# Designing a minibinder for an acidic patch on a ubiquitin-like domain

How does a small helical protein hold on to a surface made largely of carboxylates and loops? Charged groups are comfortable in water, and there is little hydrophobic surface to bury. That is the problem posed by this site on a ubiquitin-like domain-containing protein from Halobacteria.

Target sequence: MSADDNRITLTIVSSSGDLEDEFPVKQKIQALKTSVMGRLNIDPDESEEYQLVYDGDPLASGKTLEELDIPDGAELVLEPEPEVI

Starting binder, 93 residues: SDNSPPSEAEIAEMKELLFNVRRLSDKVLRRFPDNPDLVARAEALLAEKERVIAQWRDPANHSDAMKAFLRRRMRELIASAERLLAEGDALQQ

The two are predicted to dock like this:
């Protein structure tokens, strides 16, 4: 067992549904996003059209959960990239 | 006149329509980048989306009838993007 195997529980909320599961703290946001999109029946090929948000802040796709200090039990929102209207 | 700023609900509905035009048109561009006809048609849909947004932003177009017309134009763009995806998918067998 190494620190690289540390996992946290996240709740992912979206208009297509919610999910809760454990994710490795070293997982990059891009990989997390595509993984949860597939499970929520959102085409992962559309990942550039969506963002993950924690506490109102969009999460940078190249960072890990650990690098962003996302706490165990966090709620992330999967939502469309904003349109300016 | 009935010309009033869009409500929160009207703004949210238009944002959803805009997102779907972008999502589906960009999907055509990602899936079929080497098909110049599909690329040109997807880009034309995105350009028309921008024209509809510009009309939506103009307060002169905030009558109920004009707001409904602009929503209908966006739904037409969504349907067009869906047809482009179907055409492209059919070409790949």
């Amino acid at each position: 067992m190494s620190a690289d195997d540390n996992r946290i529980t996240l709740t992912i909320v979206s208009s297509s549904g919610d999910l809760e599961d454990e994710f490795p703290v070293k997982q990059k946001i891009q990989a997390l996003k595509t993984s949860v999109m597939g499970r929520l029946n959102i085409d992962p090929d559309e990942s550039e059209e969506y963002q993950l948000v924690y506490d109102g802040d969009p999460l940078a796709s190249g960072k890990t959960l650990e690098e962003l200090d996302i706490p165990d039990g966090a709620e992330l929102v999967l939502e469309p990239e904003p349109e300016v209207i | 006149s009935d010309n009033s700023p869009p409500s929160e609900a009207e703004i949210a509905e238009m944002k959803e329509l805009l997102f779907n035009v972008r999502r589906l048109s960009d999907k055509v561009l990602r899936r079929f980048p080497d098909n110049p006809d599909l690329v040109a048609r997807a880009e034309a849909l995105l350009a028309e989306k921008e024209r509809v947004i510009a009309q939506w932003r103009d307060p002169a177009n905030h009558s109920d009838a004009m707001k409904a017309f602009l929503r209908r134009r966006m739904r037409e763009l969504i349907a067009s993007a869906e047809r482009l995806l179907a055409e492209g998918d059919a070409l790949q067998q």

The site comprises target D43, D45 and E46 in a loop, E48 and E49 in a helix, Y50 and P80 in strands, and the tail from E81 to I85. The binder meets it with helix 1 and part of helix 2. Every structure here is a model, and every effect on binding is predicted from those models rather than measured. Each mutant is compared with the parent sequence, meaning the best design so far.

## 1. K15R

Problem: Binder K15, in helix 1, rests against target I85. What happens with arginine there?

Solution: Predicted binding is unchanged, and the parent sequence stays. R15 also lies against I85, probably because both side chains offer a long aliphatic stem.

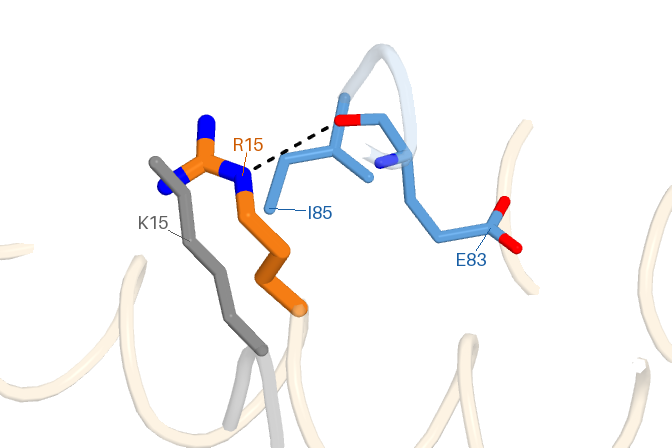
K15R beside target E83 and I85, with the old side chain gray, the new one orange and target residues blue. In every panel, a dashed line is a polar contact in that particular model; the description keeps to bonds found in a majority of the models.

## 2. L18I

Problem: Binder L18, in helix 1, touches target E83 and I85. Does its isomer behave differently?

Solution: The two are level in silico, so leucine remains. I18 keeps both contacts, as suits a side chain of equal size, although binder W56 loses touch with I85.

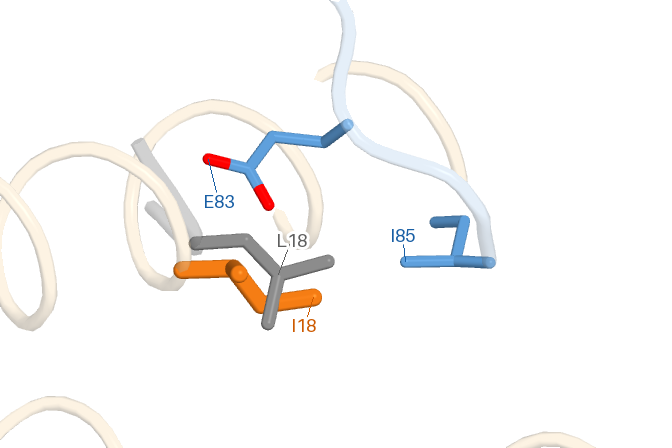
L18I with target E83 and I85.

## 3. R22N

Problem: Binder R22, in helix 1, forms salt bridges with target E49 and E83, leans on E83 and hydrogen-bonds to the E81 backbone. How does asparagine compare?

Solution: It is a far poorer predicted binder and is dropped. The model cannot place it reliably. A short, neutral amide presumably cannot tie the target's helix and tail together.

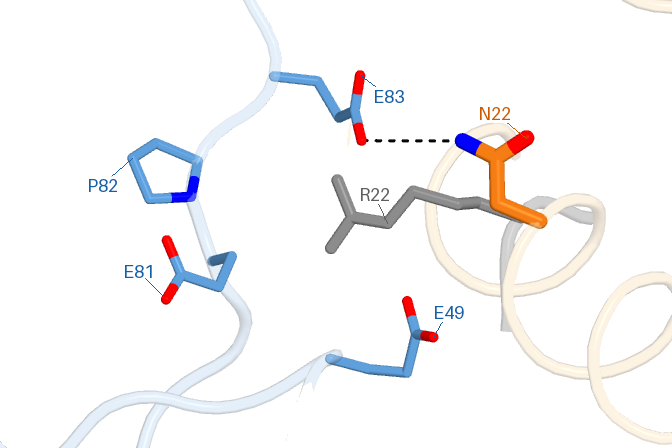
R22N with target E49, E81, P82 and E83.

## 4. K15E

Problem: Back at binder K15, which lies on target I85, what does reversing the charge do?

Solution: It is expected to hurt, so lysine stays. No dependable pose emerges. Since arginine is tolerated, the likely trouble is a new carboxylate near an acidic target.

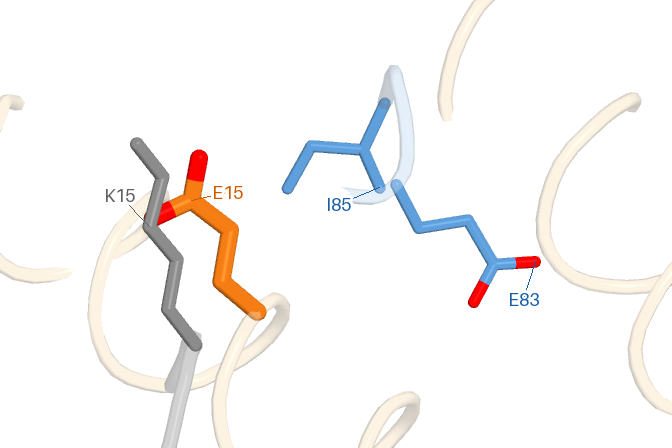
K15E with target E83 and I85.

## 5. R22I

Problem: Binder R22 links target E49, E81 and E83. What if a hydrophobic side chain takes its place?

Solution: The mutant underperforms badly in silico and is set aside, with its placement uncertain. Like asparagine, isoleucine lacks arginine's reach and charge, which this position appears to need.

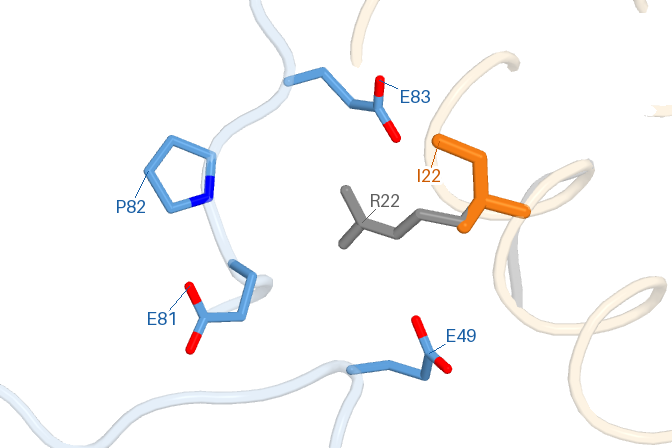
R22I, laid onto the parent's pose, with target E49, E81, P82 and E83.

## 6. K27R

Problem: Binder K27, in helix 1, pairs with target D43 and E46 and packs against E46. Are lysine and arginine interchangeable here?

Solution: Predicted binding is sharply reduced, and K27 is retained. There is no trustworthy pose to explain why. Perhaps the broad guanidinium fits poorly where a compact ammonium serves two carboxylates.

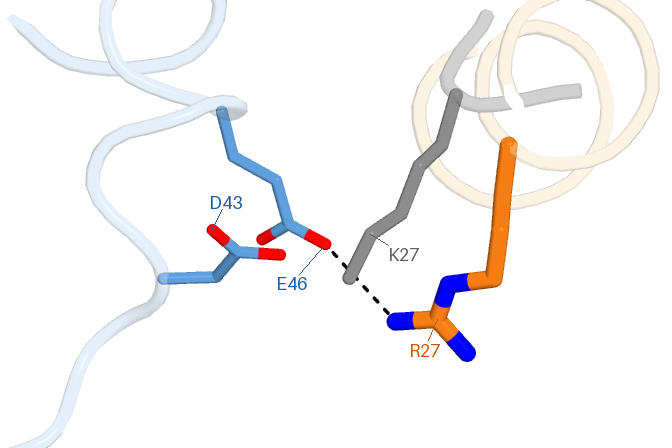
K27R with target D43 and E46.

## 7. K49I

Problem: The binder's K49, in helix 2, only grazes target E83. What follows from making it isoleucine?

Solution: The mutant is far inferior by the score and is discarded. The model settles on no clear arrangement. So faint a contact hardly explains the loss, though the charge near E83 may matter more than it appears to.

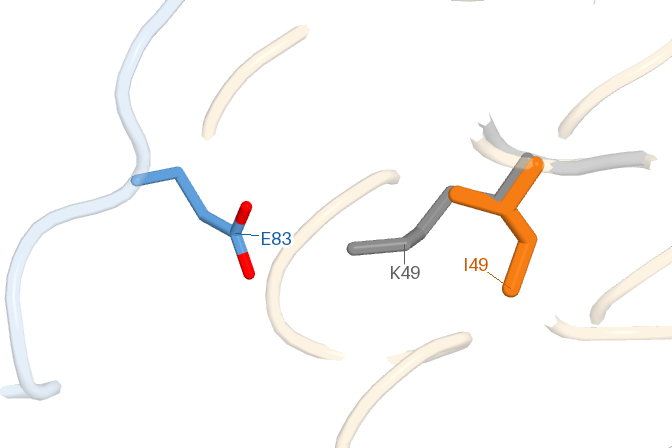
K49I, laid onto the parent's pose, with target E83.

## 8. M14R

Problem: Binder M14, in helix 1, packs against target I85. How does arginine fare?

Solution: Predicted binding holds steady, and methionine stays. R14 merely brushes I85, and binder W56 loses that contact while binder I53 gains it. The packing around I85 seems able to rearrange.

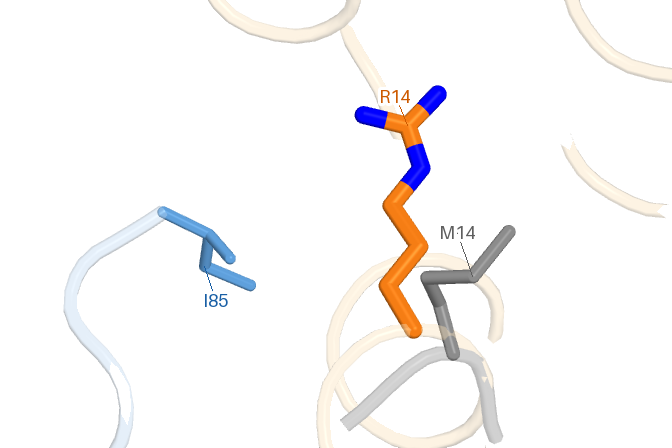
M14R with target I85.

## 9. L18H

Problem: Binder L18 sits against target E83 and I85. What does a polar ring do there?

Solution: Histidine is expected to hurt and is not kept. Its pose is uncertain, but a rigid imidazole may be awkward in space that accepts leucine or isoleucine.

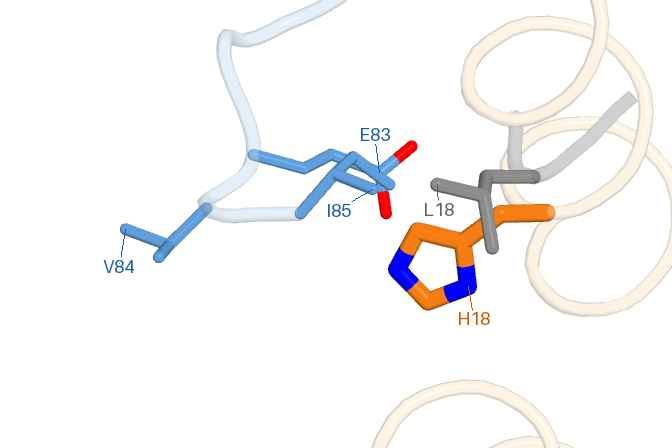
L18H with target E83, V84 and I85.

## 10. R23K

Problem: Binder R23, in helix 1, lies along target E46 and E49 and forms a salt bridge with E46. How does lysine compare?

Solution: This is a poorer predicted binder, so R23 stays. No reliable pose is found. The charge is the same, which points to arginine's reach or hydrogen-bonding geometry.

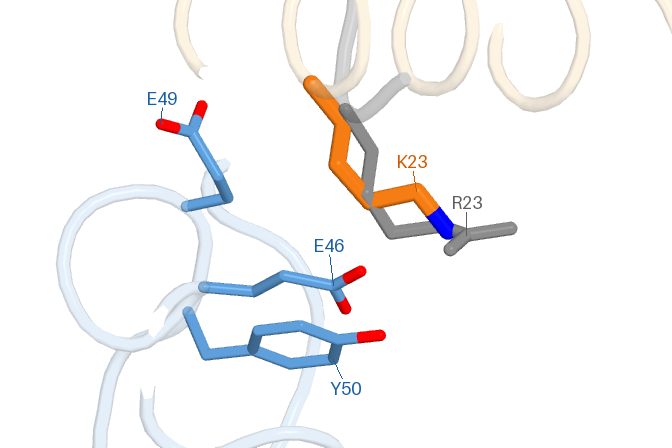
R23K with target E46, E49 and Y50.

## 11. L18Y

Problem: Binder L18 contacts target E83 and I85. What should we expect from tyrosine?

Solution: Predicted binding is greatly reduced, and the parent sequence stands. The model cannot dock the mutant convincingly. A larger ring than histidine brings a larger penalty, suggesting crowding.

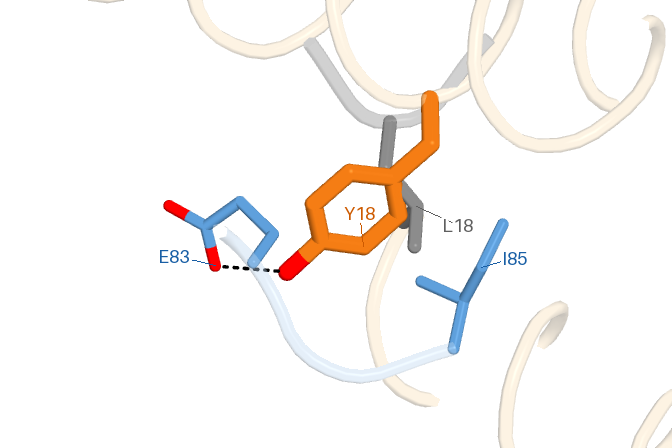
L18Y with target E83 and I85.

## 12. D26R

Problem: Binder D26, in helix 1, touches target E49, with their like charges close together. What does arginine change?

Solution: The mutant outperforms by a wide margin in silico and becomes the parent sequence. R26 forms a salt bridge with E49. Binder R22 adds a hydrogen bond to the E49 backbone, and binder R30 gains a salt bridge with target D45 and packing against E48. Turning repulsion into attraction probably lets this whole stretch of helix seat better.

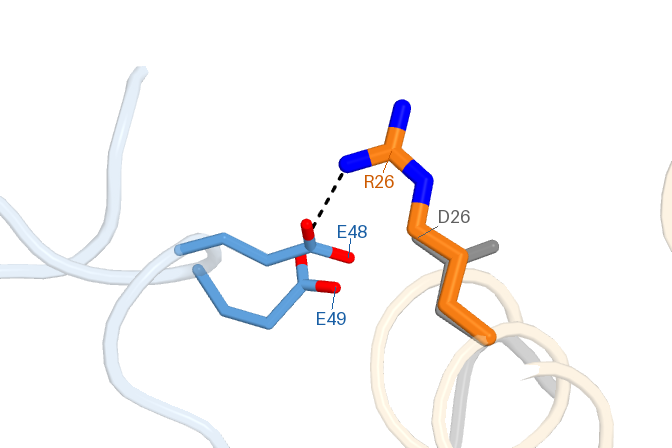
D26R with target E48 and E49.

## 13. I53V

Problem: Binder I53, in helix 2, makes only glancing contact with target V84 and I85. Does one methylene matter?

Solution: Predicted binding is about the same, and isoleucine is kept. V53 has no lasting contact with the target, so the original touch probably contributes little in this parent.

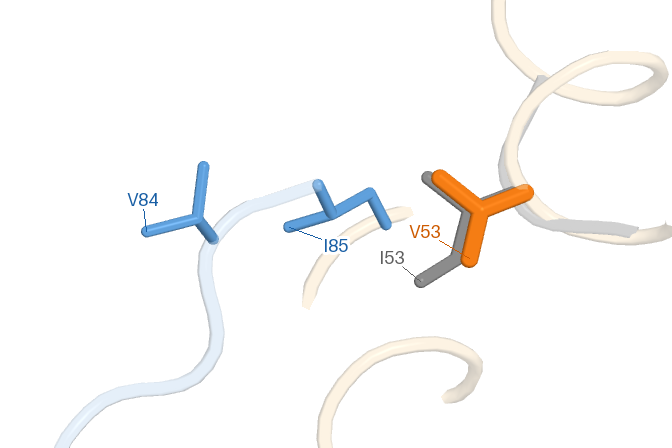
I53V with target V84 and I85.

## 14. R26G

Problem: Binder R26 now pairs with target E49. What happens with no side chain at all?

Solution: The mutant is inferior by the score, so R26 stays. G26 makes no consistent contact, and binder R30 loses its bridge to target D45 and its packing on E48. Arginine seems to offer more than relief from repulsion, although glycine may also loosen the helix.

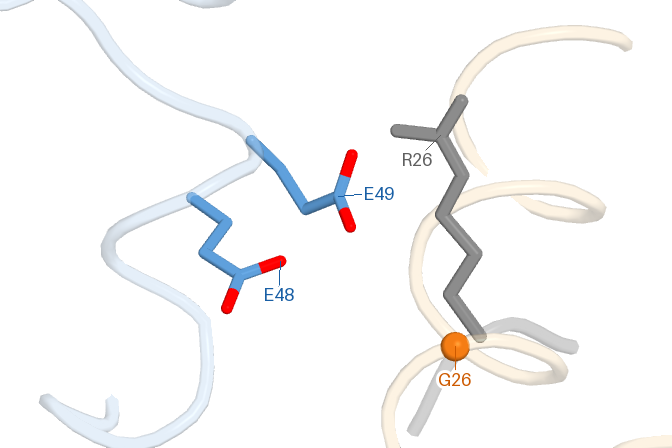
R26G with target E48 and E49.

## 15. R23K

Problem: Binder R23 still packs against target E46 and E49 and pairs with E46. How does lysine fare now that R26 is present?

Solution: Predicted binding is again reduced, and arginine remains. K23 keeps the packing but loses the salt bridge. Binder R26 picks up a bridge to target E48, which apparently does not compensate. The shorter lysine may simply not reach the E46 carboxylate.

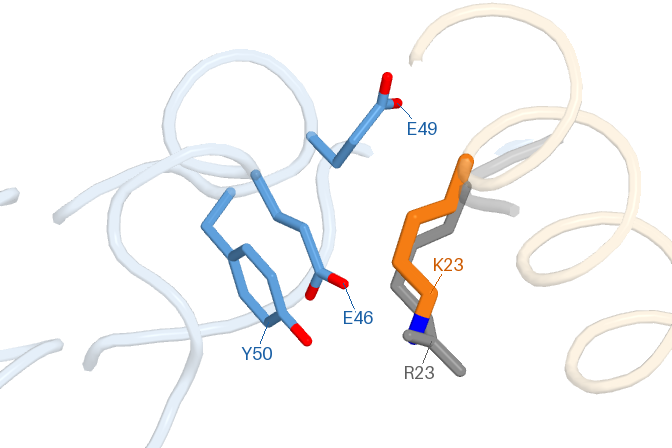
R23K with target E46, E49 and Y50.

## 16. K49N

Problem: In the current parent sequence, binder K49 forms a salt bridge with target E83. What does asparagine do?

Solution: It is expected to hurt a great deal and is not adopted. N49 has no stable target contact, and binder R22 loses its hydrogen bond to the backbone of target E49. Polar and hydrophobic neutral replacements both cost heavily, suggesting that a long cation matters here.

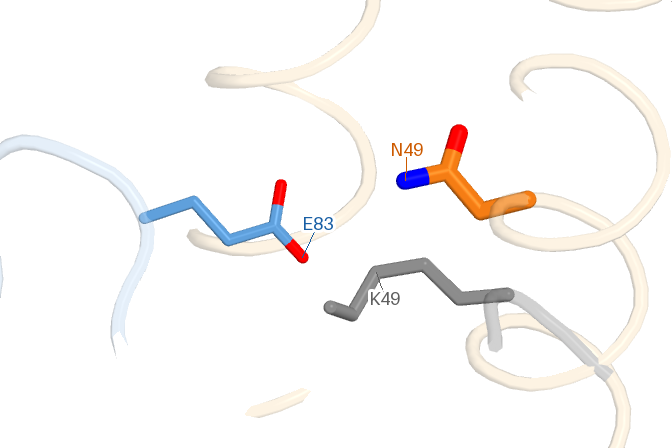
K49N with target E83.

## 17. R57V

Problem: Binder R57, in helix 2, rests on target I85 in this parent. What is the effect of valine?

Solution: The score does not separate them, so R57 stays. V57 still touches I85, binder R26 adds a bridge to target E48 and packing on E49, and binder I53 meets E83. Nonpolar contact may be enough at 57, and extra contacts need not mean a better prediction.

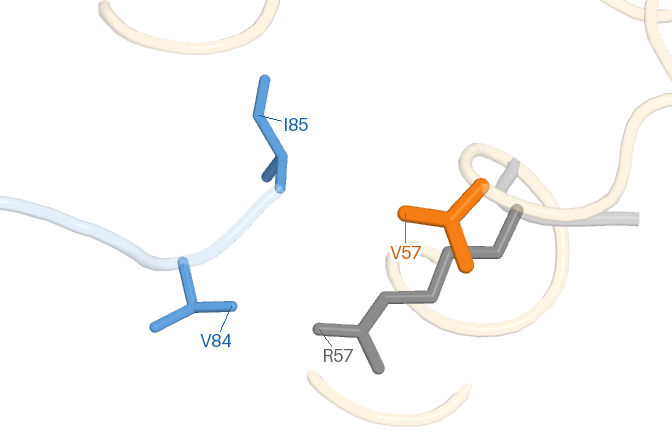
R57V with target V84 and I85.

## 18. L18A

Problem: Binder L18 packs against target E83 and I85. What happens when it shrinks to alanine?

Solution: Predicted binding is improved, and this mutant becomes the parent sequence. A18 touches only E83, while binder I53 now packs against I85. With isoleucine neutral and rings unfavorable in the earlier parent, a plausible reading is that less bulk gives the target's tail room to settle.

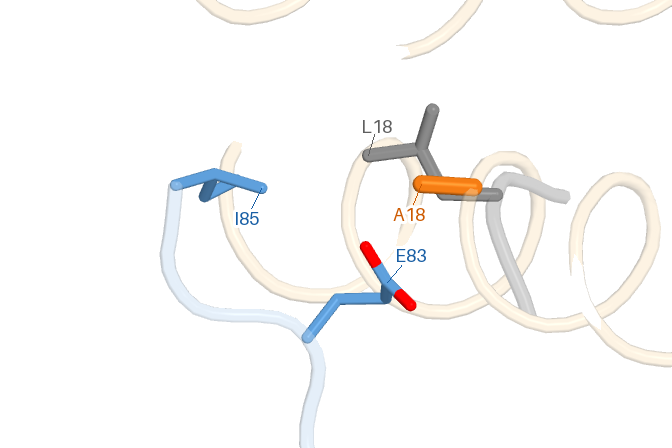
L18A with target E83 and I85.

## 19. A54E

Problem: Binder A54, in helix 2, has no persistent contact with the target. Does a glutamate there register?

Solution: Predicted binding is essentially unchanged, and alanine is kept. E54 also stays clear of the target, so its charge is probably too remote to matter.

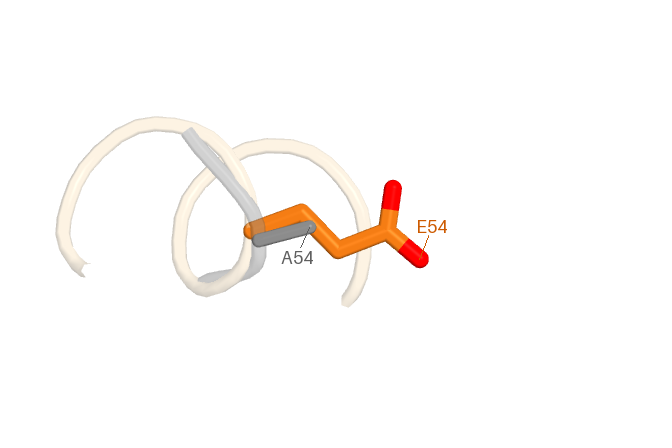
A54E, with no target residue near enough to be drawn.

## What the target wants

The best design carries L18A/D26R. It is a far better predicted binder than the start, and its interface is modelled with confidence.

Final sequence: SDNSPPSEAEIAEMKELAFNVRRLSRKVLRRFPDNPDLVARAEALLAEKERVIAQWRDPANHSDAMKAFLRRRMRELIASAERLLAEGDALQQ

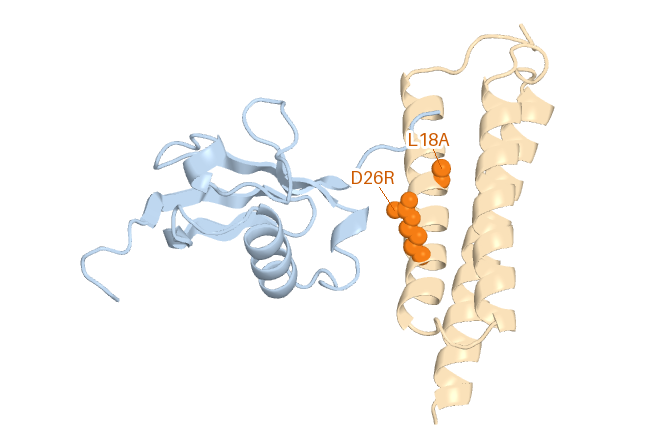
The whole final complex, with the target pale blue, the binder pale orange and the side chains changed from the start as orange spheres.

The predictions favor a cationic face on binder helix 1, with a particular side chain at each position. They favor arginine at 22 for target E49, E83 and the E81 backbone, arginine at 23 for E46, arginine at 26 for E48 and E49, and lysine at 27 for D43 and E46. On helix 2, binder K49 supplies another partner for target E83. Binder R30 and R31 extend the salt bridges, and F19 covers target E49, Y50 and P80, but these three are untested.

Around target I85, binder M14, K15, I53, W56 and R57 provide more forgiving packing, with the tested replacements at 14, 53 and 57 all neutral. At binder position 18, the predictions favor small alanine.

They disfavor acids at binder positions 15 and 26, glycine at 26, rings at 18, and neutral replacements at 22 or 49. They also warn against treating lysine and arginine as equivalent: the swap is harmless at 15, but is expected to cost binding at 23 and 27, where the side chain pairs directly with a target carboxylate.